Mutating a nanobody against the bacterial ribonuclease VapC

This site on the bacterial ribonuclease VapC mixes carboxylates, which are costly to take out of water, with small nonpolar surfaces. A binder has to cover both without leaving a buried charge unpartnered. Every structure here, and every gain, loss or lack of change in binding, is computed rather than measured.

Target sequence: MIHLDTSFLIGALARGSPEDRKLREWLGASEHLGMSAIAWAEFLCGPIDKSVLKLATGIIRRRSSFAEEQAIIAARLFNESGRQRGTFVDCMIAATALSEGALIATSNVSDFRRFEPFGLKMAPC

Starting nanobody: QLQLVESGGGLVQAGGSMRLSCAASRNVFSYVVGWHRQAPGKQRELVAKIFLSETDYADSVKGRFTISRDNTKNTVYLQMNSLKVEDTAVYYCAAERHLRTGYYWGQGTQVTVSS

Here is the predicted structure of the unmutated complex.
């Protein structure tokens, strides 16, 4: 399973982008694609056309819940990666991927690399 | 780190046109990218911003300025038409992650409009 963060999904909307090409490759290989409900909510807060929303909903087959298990992981990631201001949303997204053993695909690789010591794995991009 | 580099500034006569470019060190498709300007002795102000299909403009530039981007070149443009002397400022490119705080800023490019 590969979880997309919001940056990757938005990037993939640009025709011909690296994210678009990689997403098409994963769909062609029948990869299982998901997102944290947190990242999905972040995506929905953008100016998203109905047609784009329908397409994204069909491509992202799993939108994973954020419950107490993920909250505990997210807090641990935040506290143990230095409590950096403005990183908690990424902690929640990473925690959801970790709780499901998923790889993370992001356009902000450096922002998620801080979680690799805690077992987060990056999708090949 | 995201880096932004502005170019295209210079001297132009009033009524003229100019295009500014903001080259990003990586893709900024998921960023809110904007142009800001600071005239001497004034506060920096937002001129235009772009996110996905949405653009927004300061009232003072509506109808004269157009923001656009080329995702294949990681570049955002500001087309400035019908330039006025009051458009004279240092123009800065800025990017911010959607729903996040904290801007990445370029170093700025000078635009001078002569009468």
């Amino acid at each position: 399973m590969i979880h997309l963060d919001t940056s990757f999904l938005i990037g993939a909307l640009a025709r011909g982008s690296p994210e678009d090409r990689k997403l098409r490759e994963w769909l062609g290989a029948s990869e299982h694609l998901g997102m944290s409900a947190i990242a999905w909510a972040e995506f929905l807060c953008g100016p998203i056309d109905k047609s784009v929303l329908k397409l994204a909903t069909g491509i992202i087959r799993r939108r994973s819940s954020f419950a107490e298990e993920q909250a505990i992981i997210a807090a641990r990631l935040f506290n143990e990666s230095g409590r950096q201001r403005g990183t908690f949303v990424d902690c929640m997204i990473a925690a959801t991927a970790l709780s499901e053993g998923a790889l993370i695909a992001t356009s902000n690789v450096s922002d998620f690399r801080r979680f690799e010591p805690f077992g987060l794995k990056m999708a090949p991009c | 780190q995201l880096q932004l580099v502005e170019s295209g500034g210079g001297l132009v006569q009033a009524g003229g046109s100019m295009r500014l470019s903001c080259a990003a060190s990586r893709n900024v498709f998921s960023y809110v990218v904007g142009w800001h300007r600071q005239a001497p002795g004034k506060q920096r102000e937002l001129v235009a911003k772009i996110f996905l299909s949405e653009t927004d403009y300061a009232d003072s530039v509506k109808g004269r300025f157009t923001i656009s981007r080329d995702n294949t070149k990681n570049t955002v443009y500001l087309q400035m038409n019908s330039l006025k002397v009051e458009d004279t400022a240092v123009y800065y490119c800025a990017a911010e992650r959607h729903l996040r705080t904290g801007y990445y800023w370029g170093q700025g490019t000078q635009v001078t409009v002569s009468s």

Numbering is sequential along each chain, not an antibody scheme. At the start, the binder's CDR1 loop lies along target Ser7, Ile10 and Ala14 and hydrogen bonds to target Glu19, Ser107 and Asn108. CDR2 gathers around target Pro47, while CDR3 faces target Cys45 and the acidic Glu42, Asp90 and Asp111. All mutations are in the binder, each made on the running best.

The first mutant changes phenylalanine 29 to isoleucine, phenylalanine 51 to tryptophan and arginine 100 to isoleucine. Computed binding goes down sharply, and no reliable pose emerges. The original phenylalanines touch target Ala14, Ile10 and Pro47, and the arginine forms salt bridges with target Glu42 and Asp90. Isoleucine cannot pair with those acids, a plausible cost, though the mutations cannot be separated.

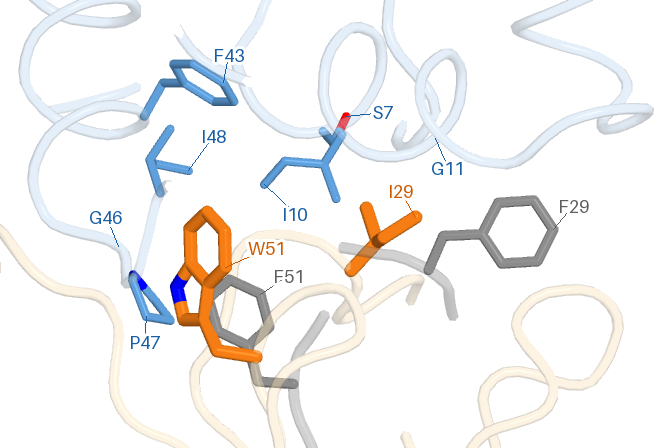
Phenylalanine 51 to tryptophan and phenylalanine 29 to isoleucine near target Ile10, Gly11 and Pro47, with old side chains gray, new ones orange and target residues blue. These views use one predicted model apiece and draw its polar contacts as dashes; the text follows the consensus of the predictions, so the two can differ.

Phenylalanine 29 to methionine, serine 53 to arginine and histidine 98 to phenylalanine together are predicted to improve binding greatly. In CDR1, where the ring touched only target Ala14, flexible methionine spreads over target Ile10, Gly11, Leu13 and Ala14. In CDR2, serine only grazed target Pro47, whereas arginine hydrogen bonds to its backbone and pairs with target Asp49. In CDR3, phenylalanine trades a hydrogen bond to the target Glu42 backbone for contact with target Cys45 and Gly46. Binder Asn27 also gains a hydrogen bond to the target Gly11 backbone. All three mutations are carried forward in the running best.

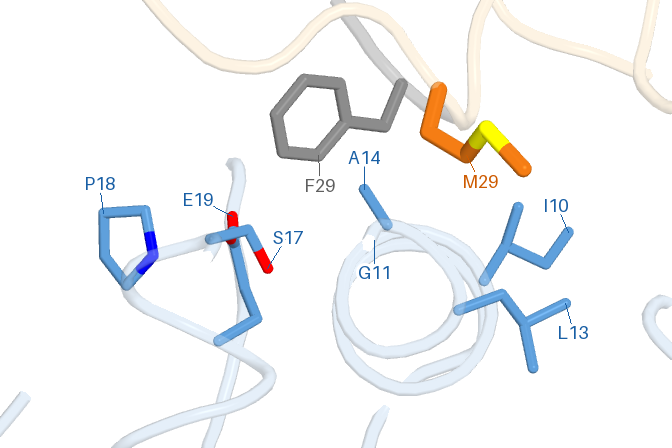
Phenylalanine 29 to methionine, beside target Ile10, Gly11, Leu13 and Ala14.

With arginine 26 to asparagine, leucine 52 to valine and arginine 97 to asparagine, the mutant comes out far behind in the prediction. It cannot be placed with confidence. Shorter side chains may fall short of the old partners: target Ser107 and Asn108 for binder Arg26, target Pro47 for binder Leu52, and target Asn108 and Asp111 for binder Arg97.

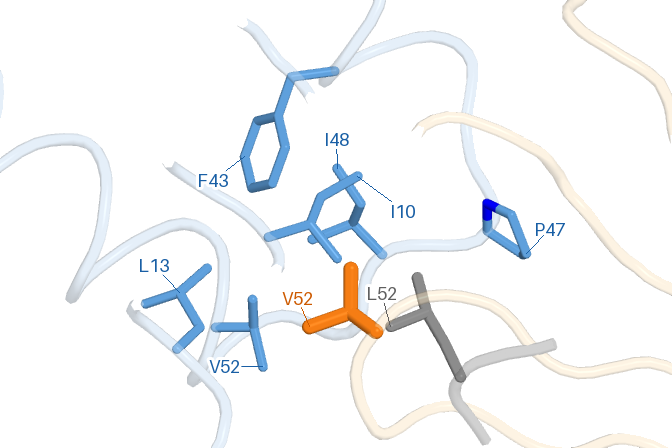
Leucine 52 to valine, near target Leu13, Pro47 and Ile48.

Tyrosine 31 to glutamate is predicted to destabilize the complex strongly. The CDR1 tyrosine hydrogen bonds to target Asn108, which glutamate hardly reaches. Losing that bond probably matters, as may bringing a negative charge toward an acidic surface.

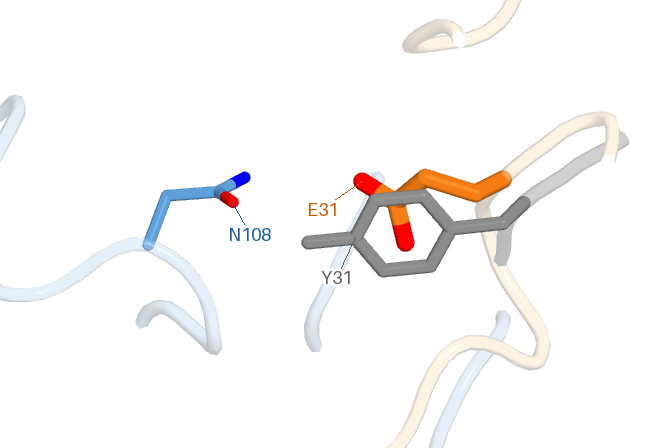
Tyrosine 31 to glutamate, with target Asn108.

A mutant combining glutamate 54 to isoleucine, arginine 97 to asparagine and phenylalanine 98 to methionine is predicted to bind much more weakly. Its pose is uncertain. In the running best, the glutamate rests on target Pro47, the arginine pairs with target Asp111, and the phenylalanine covers target Cys45 and Gly46. Disturbing any of these could contribute.

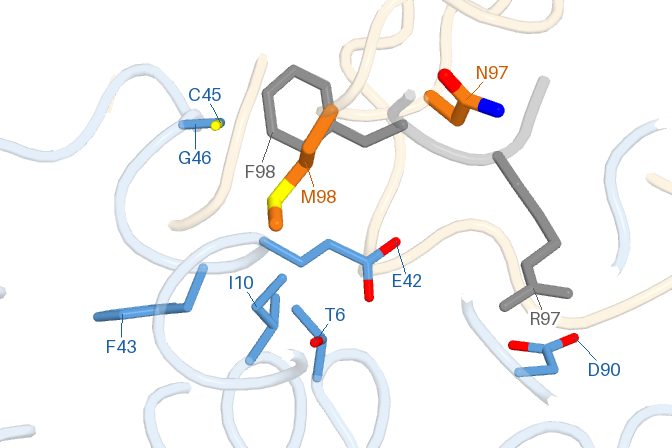
Phenylalanine 98 to methionine and arginine 97 to asparagine, near target Glu42, Cys45, Gly46 and Asp90.

Methionine 29 to glycine, tyrosine 31 to alanine and leucine 99 to tyrosine send computed binding far down, with no dependable pose. Glycine removes the side chain lying along target Ile10 to Ala14, and alanine cannot keep the hydrogen bond to target Asn108. The new tyrosine might also crowd target Glu42 and Cys45, where leucine fits.

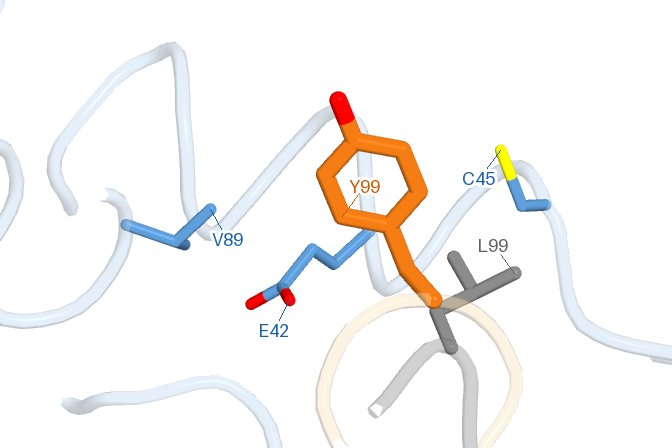
Leucine 99 to tyrosine, among target Glu42, Cys45 and Val89.

Methionine 29 to tyrosine, alone, is predicted to impair binding severely. Tyrosine still meets target Ile10, Leu13 and Ala14 but misses Gly11, as the starting phenylalanine did. A flexible chain may follow the helix surface at this glycine better than a rigid ring.

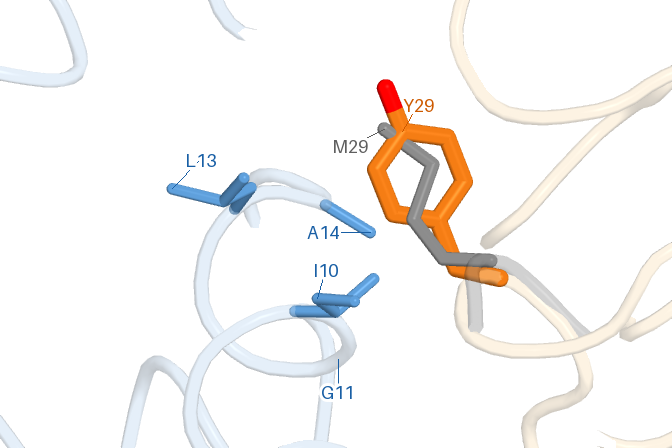
Methionine 29 to tyrosine, against target Ile10, Gly11, Leu13 and Ala14.

Changing glutamate 54 to serine leaves the mutant far behind in the prediction. Glutamate lies against target Pro47, while serine only brushes it, and binder Asn27 loses its packing against target Glu19. Side-chain length seems useful here, although these modest contact changes do not fully explain so large a drop.

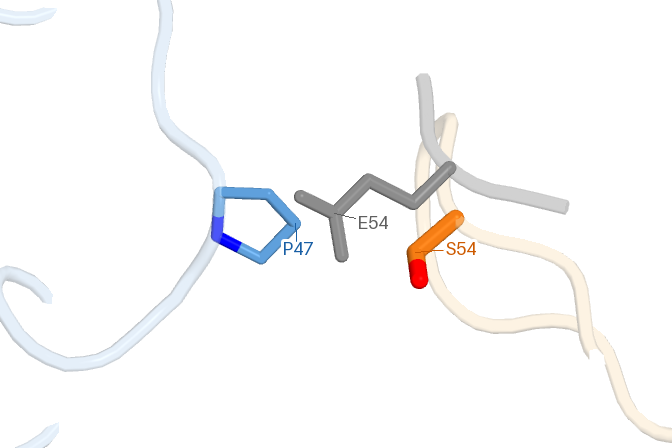
Glutamate 54 to serine, next to target Pro47.

Arginine 26 to tyrosine, phenylalanine 51 to glutamate and phenylalanine 98 to valine are together predicted to destabilize the complex greatly. No trustworthy pose shows the new contacts. The mutations remove the arginine that hydrogen bonds to target Ser107 and Asn108, put a charge where a ring covered target Pro47, and shrink the side chain over target Cys45 and Gly46.

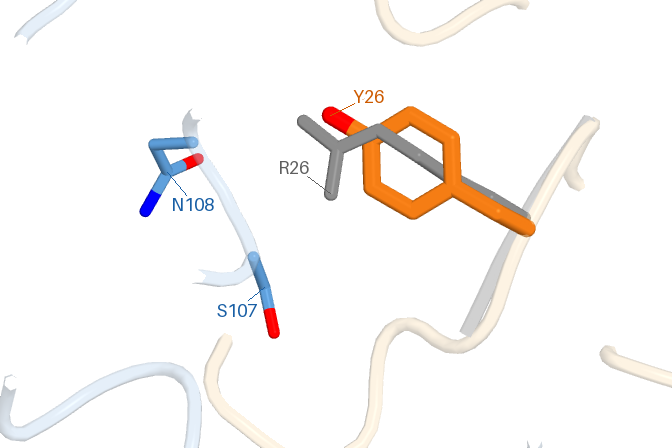
Arginine 26 to tyrosine near target Ser107 and Asn108, with the mutant laid onto the earlier design's pose.

For methionine 29 to asparagine, serine 30 to glutamine and phenylalanine 98 to asparagine, computed binding goes down steeply, and the placement is unreliable. Polar amides are probably poor substitutes for the nonpolar groups over target Ile10 and Cys45. Glutamine may also be too large where serine sits against target Ser7 and Ile10.

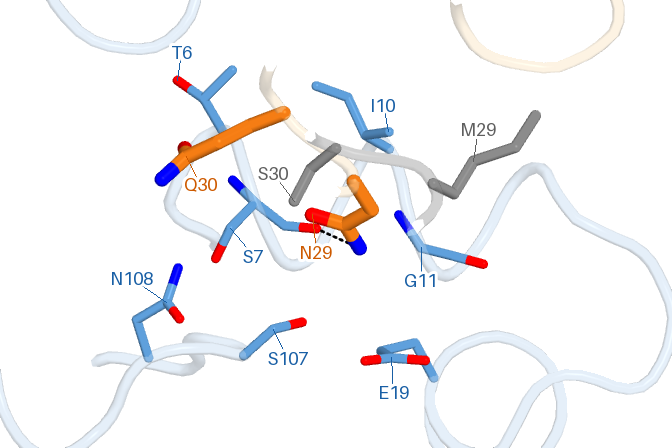
Methionine 29 to asparagine and serine 30 to glutamine, near target Ser7, Ile10 and Gly11.

Glutamate 96 to arginine is predicted to improve binding, and it joins the running best. Neither side chain at this CDR3 position holds a persistent contact with the target, so contacts do not explain the gain. The charge reversal may suit the acidic site at a distance, or it may influence the loop's shape.

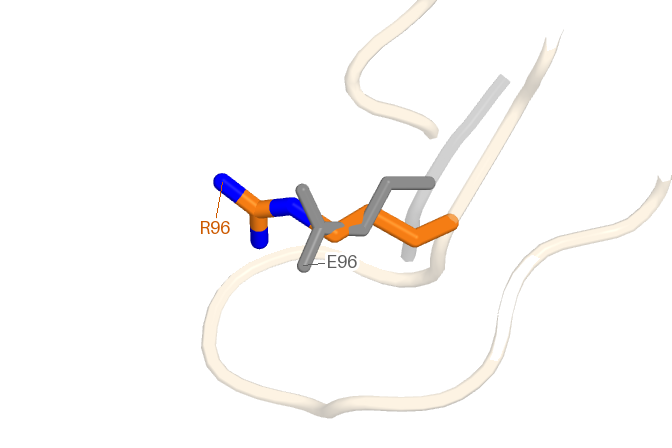
Glutamate 96 to arginine, with no target residue close enough to be drawn.

Leucine 52 to tyrosine leaves computed binding about level, so leucine stays. The tyrosine keeps the contact with target Pro47 and extends to target Leu13 and Ile48, while binder Phe51 reaches target Ile10. However, binder Met29 loses target Gly11, and the gains and loss may cancel.

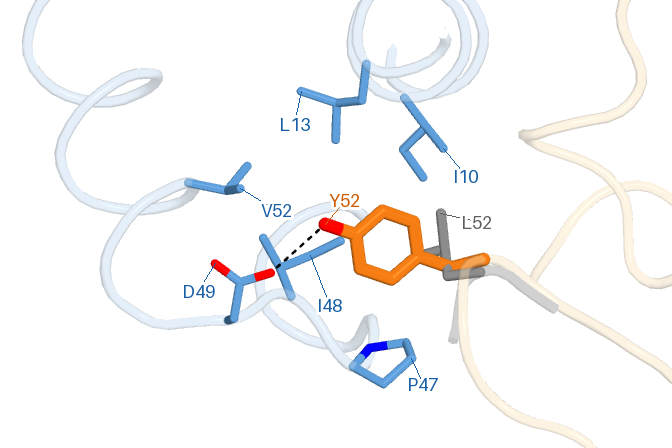
Leucine 52 to tyrosine, among target Ile10, Leu13, Pro47 and Ile48.

Returning arginine 53 to serine makes no clear difference to predicted binding. The salt bridge with target Asp49 disappears, leaving only a glancing contact with target Pro47. That bridge apparently adds little, perhaps because water solvates the separate charges about as well. The running best keeps arginine.

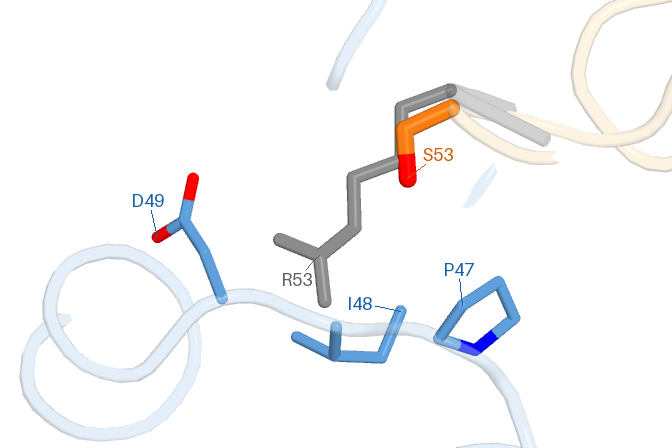
Arginine 53 to serine, near target Pro47, Ile48 and Asp49.

The mutant with phenylalanine 51 to glycine, arginine 97 to serine and arginine 100 to glutamine is predicted to bind far more weakly, and it finds no convincing pose. It gives up the ring on target Pro47 along with the charges that pair with target Glu42, Asp90 and Asp111. Unpartnered acids are a likely penalty, but the glycine could share the blame.

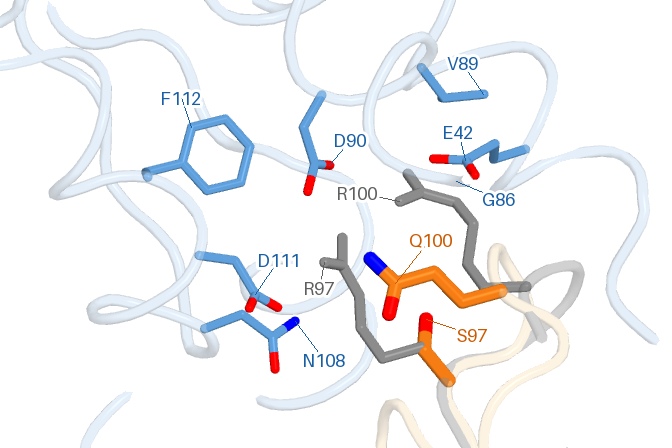
Arginine 97 to serine and arginine 100 to glutamine near target Glu42, Asp90 and Asp111, with the mutant laid onto the earlier design's pose.

Arginine 26 to lysine comes out roughly even in the prediction, and arginine is retained. Both hydrogen bond to the backbone of target Ser107, which suggests that either long, positive donor serves at this CDR1 position.

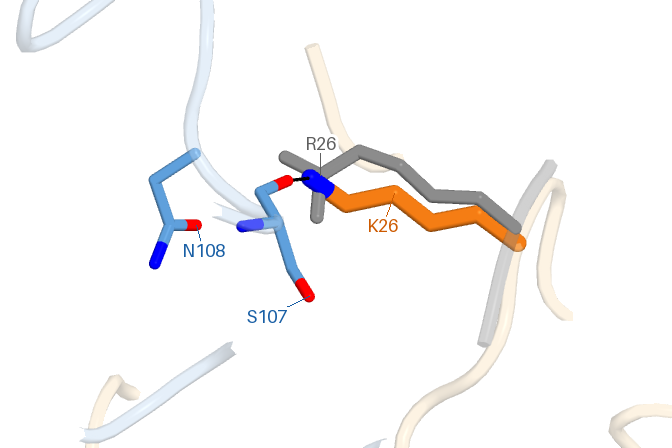
Arginine 26 to lysine, beside target Ser107 and Asn108.

Asparagine 27 to valine is predicted to impair binding greatly. The CDR1 asparagine hydrogen bonds to target Glu19 and the target Gly11 backbone. Valine's side chain can do neither and only skims target Pro18 and Glu19. Binder Met29 also loses target Ile10 and Gly11, so the asparagine may help hold the loop against the helix.

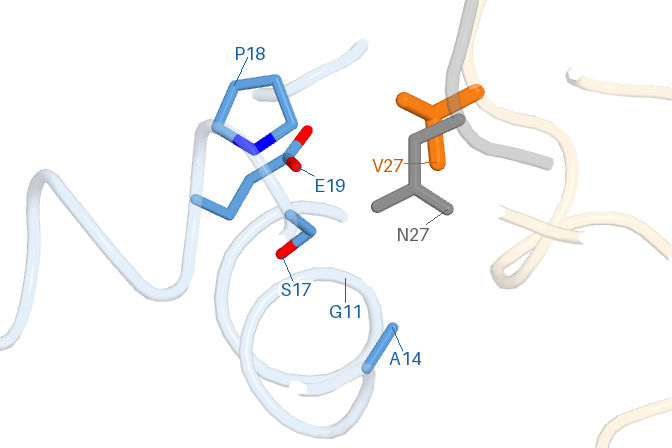
Asparagine 27 to valine, near target Gly11, Pro18 and Glu19.

On reverting phenylalanine 98 to histidine, computed binding is essentially unchanged. Histidine still touches target Cys45 and hydrogen bonds to the backbone of target Glu42 and Gly46, while binder Arg53 gains contact with target Pro47. Polar bonds seem to compensate for the phenyl ring's packing. Phenylalanine remains in the running best.

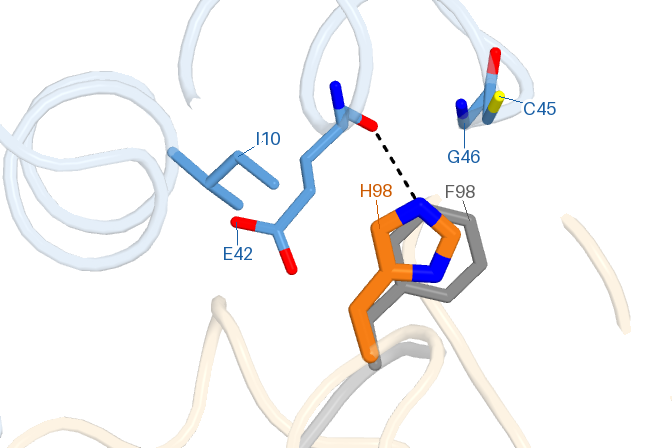
Phenylalanine 98 to histidine, with target Glu42, Cys45 and Gly46.

Asparagine 27 to glutamine, leucine 52 to glutamate and glutamate 54 to tyrosine come out far behind in the prediction. The longer amide still touches target Gly11, but hydrogen bonds to target Ser107 instead of Gly11 and Glu19. Both new CDR2 residues stay on target Pro47. Binder Met29 loses target Gly11, while binder Arg97 gains a salt bridge with target Asp5. A disturbed CDR1 would fit the valine result, though a charge replacing leucine could also hurt.

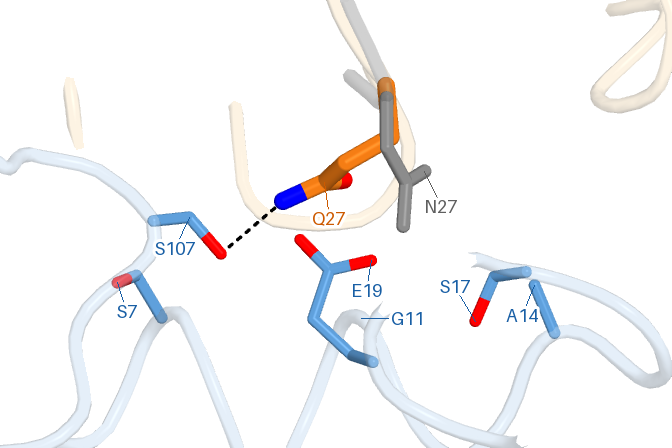
Asparagine 27 to glutamine, near target Gly11, Glu19 and Ser107.

The overall best carries phenylalanine 29 to methionine, serine 53 to arginine, glutamate 96 to arginine and histidine 98 to phenylalanine. It is predicted to bind much more tightly than the start, with a confidently modelled interface. Since positions 53 and 98 each revert with little effect, methionine is the likeliest source of the large early gain, although that mutation is never tested alone.

Best sequence: QLQLVESGGGLVQAGGSMRLSCAASRNVMSYVVGWHRQAPGKQRELVAKIFLRETDYADSVKGRFTISRDNTKNTVYLQMNSLKVEDTAVYYCAARRFLRTGYYWGQGTQVTVSS

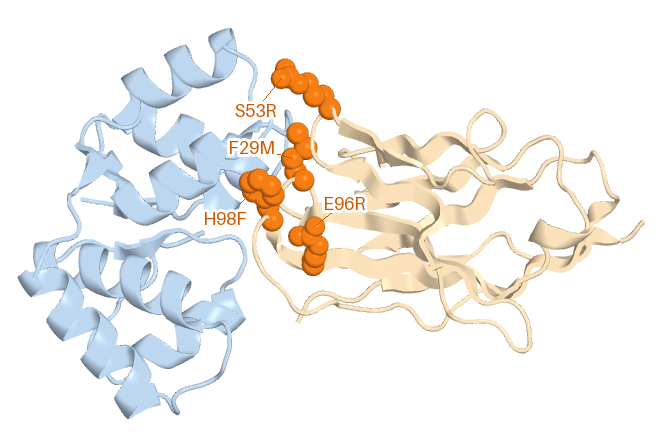
The whole final complex, with the target pale blue, the binder pale orange and side chains that differ from the start as orange spheres.

Against this target, the predictions favor a closely fitted CDR1: binder Asn27 hydrogen bonding to target Gly11 and Glu19, a flexible nonpolar Met29 along the target helix at Ile10, and binder Tyr31 reaching target Asn108. In CDR2 they favor covering target Pro47, with glutamate preferred to serine at binder position 54. In CDR3 they favor arginine over glutamate at 96. They also support keeping binder Arg97 and Arg100 opposite target Glu42, Asp90 and Asp111, though that evidence comes only from combined mutations.

The binder has latitude for arginine or lysine at 26, leucine or tyrosine at 52, arginine or serine at 53, and phenylalanine or histidine at 98, so extra contacts need not raise computed binding. The predictions argue against valine at 27, an aromatic ring at 29, glutamate at 31, and combinations that strip positive charge from the loop facing the target's acids.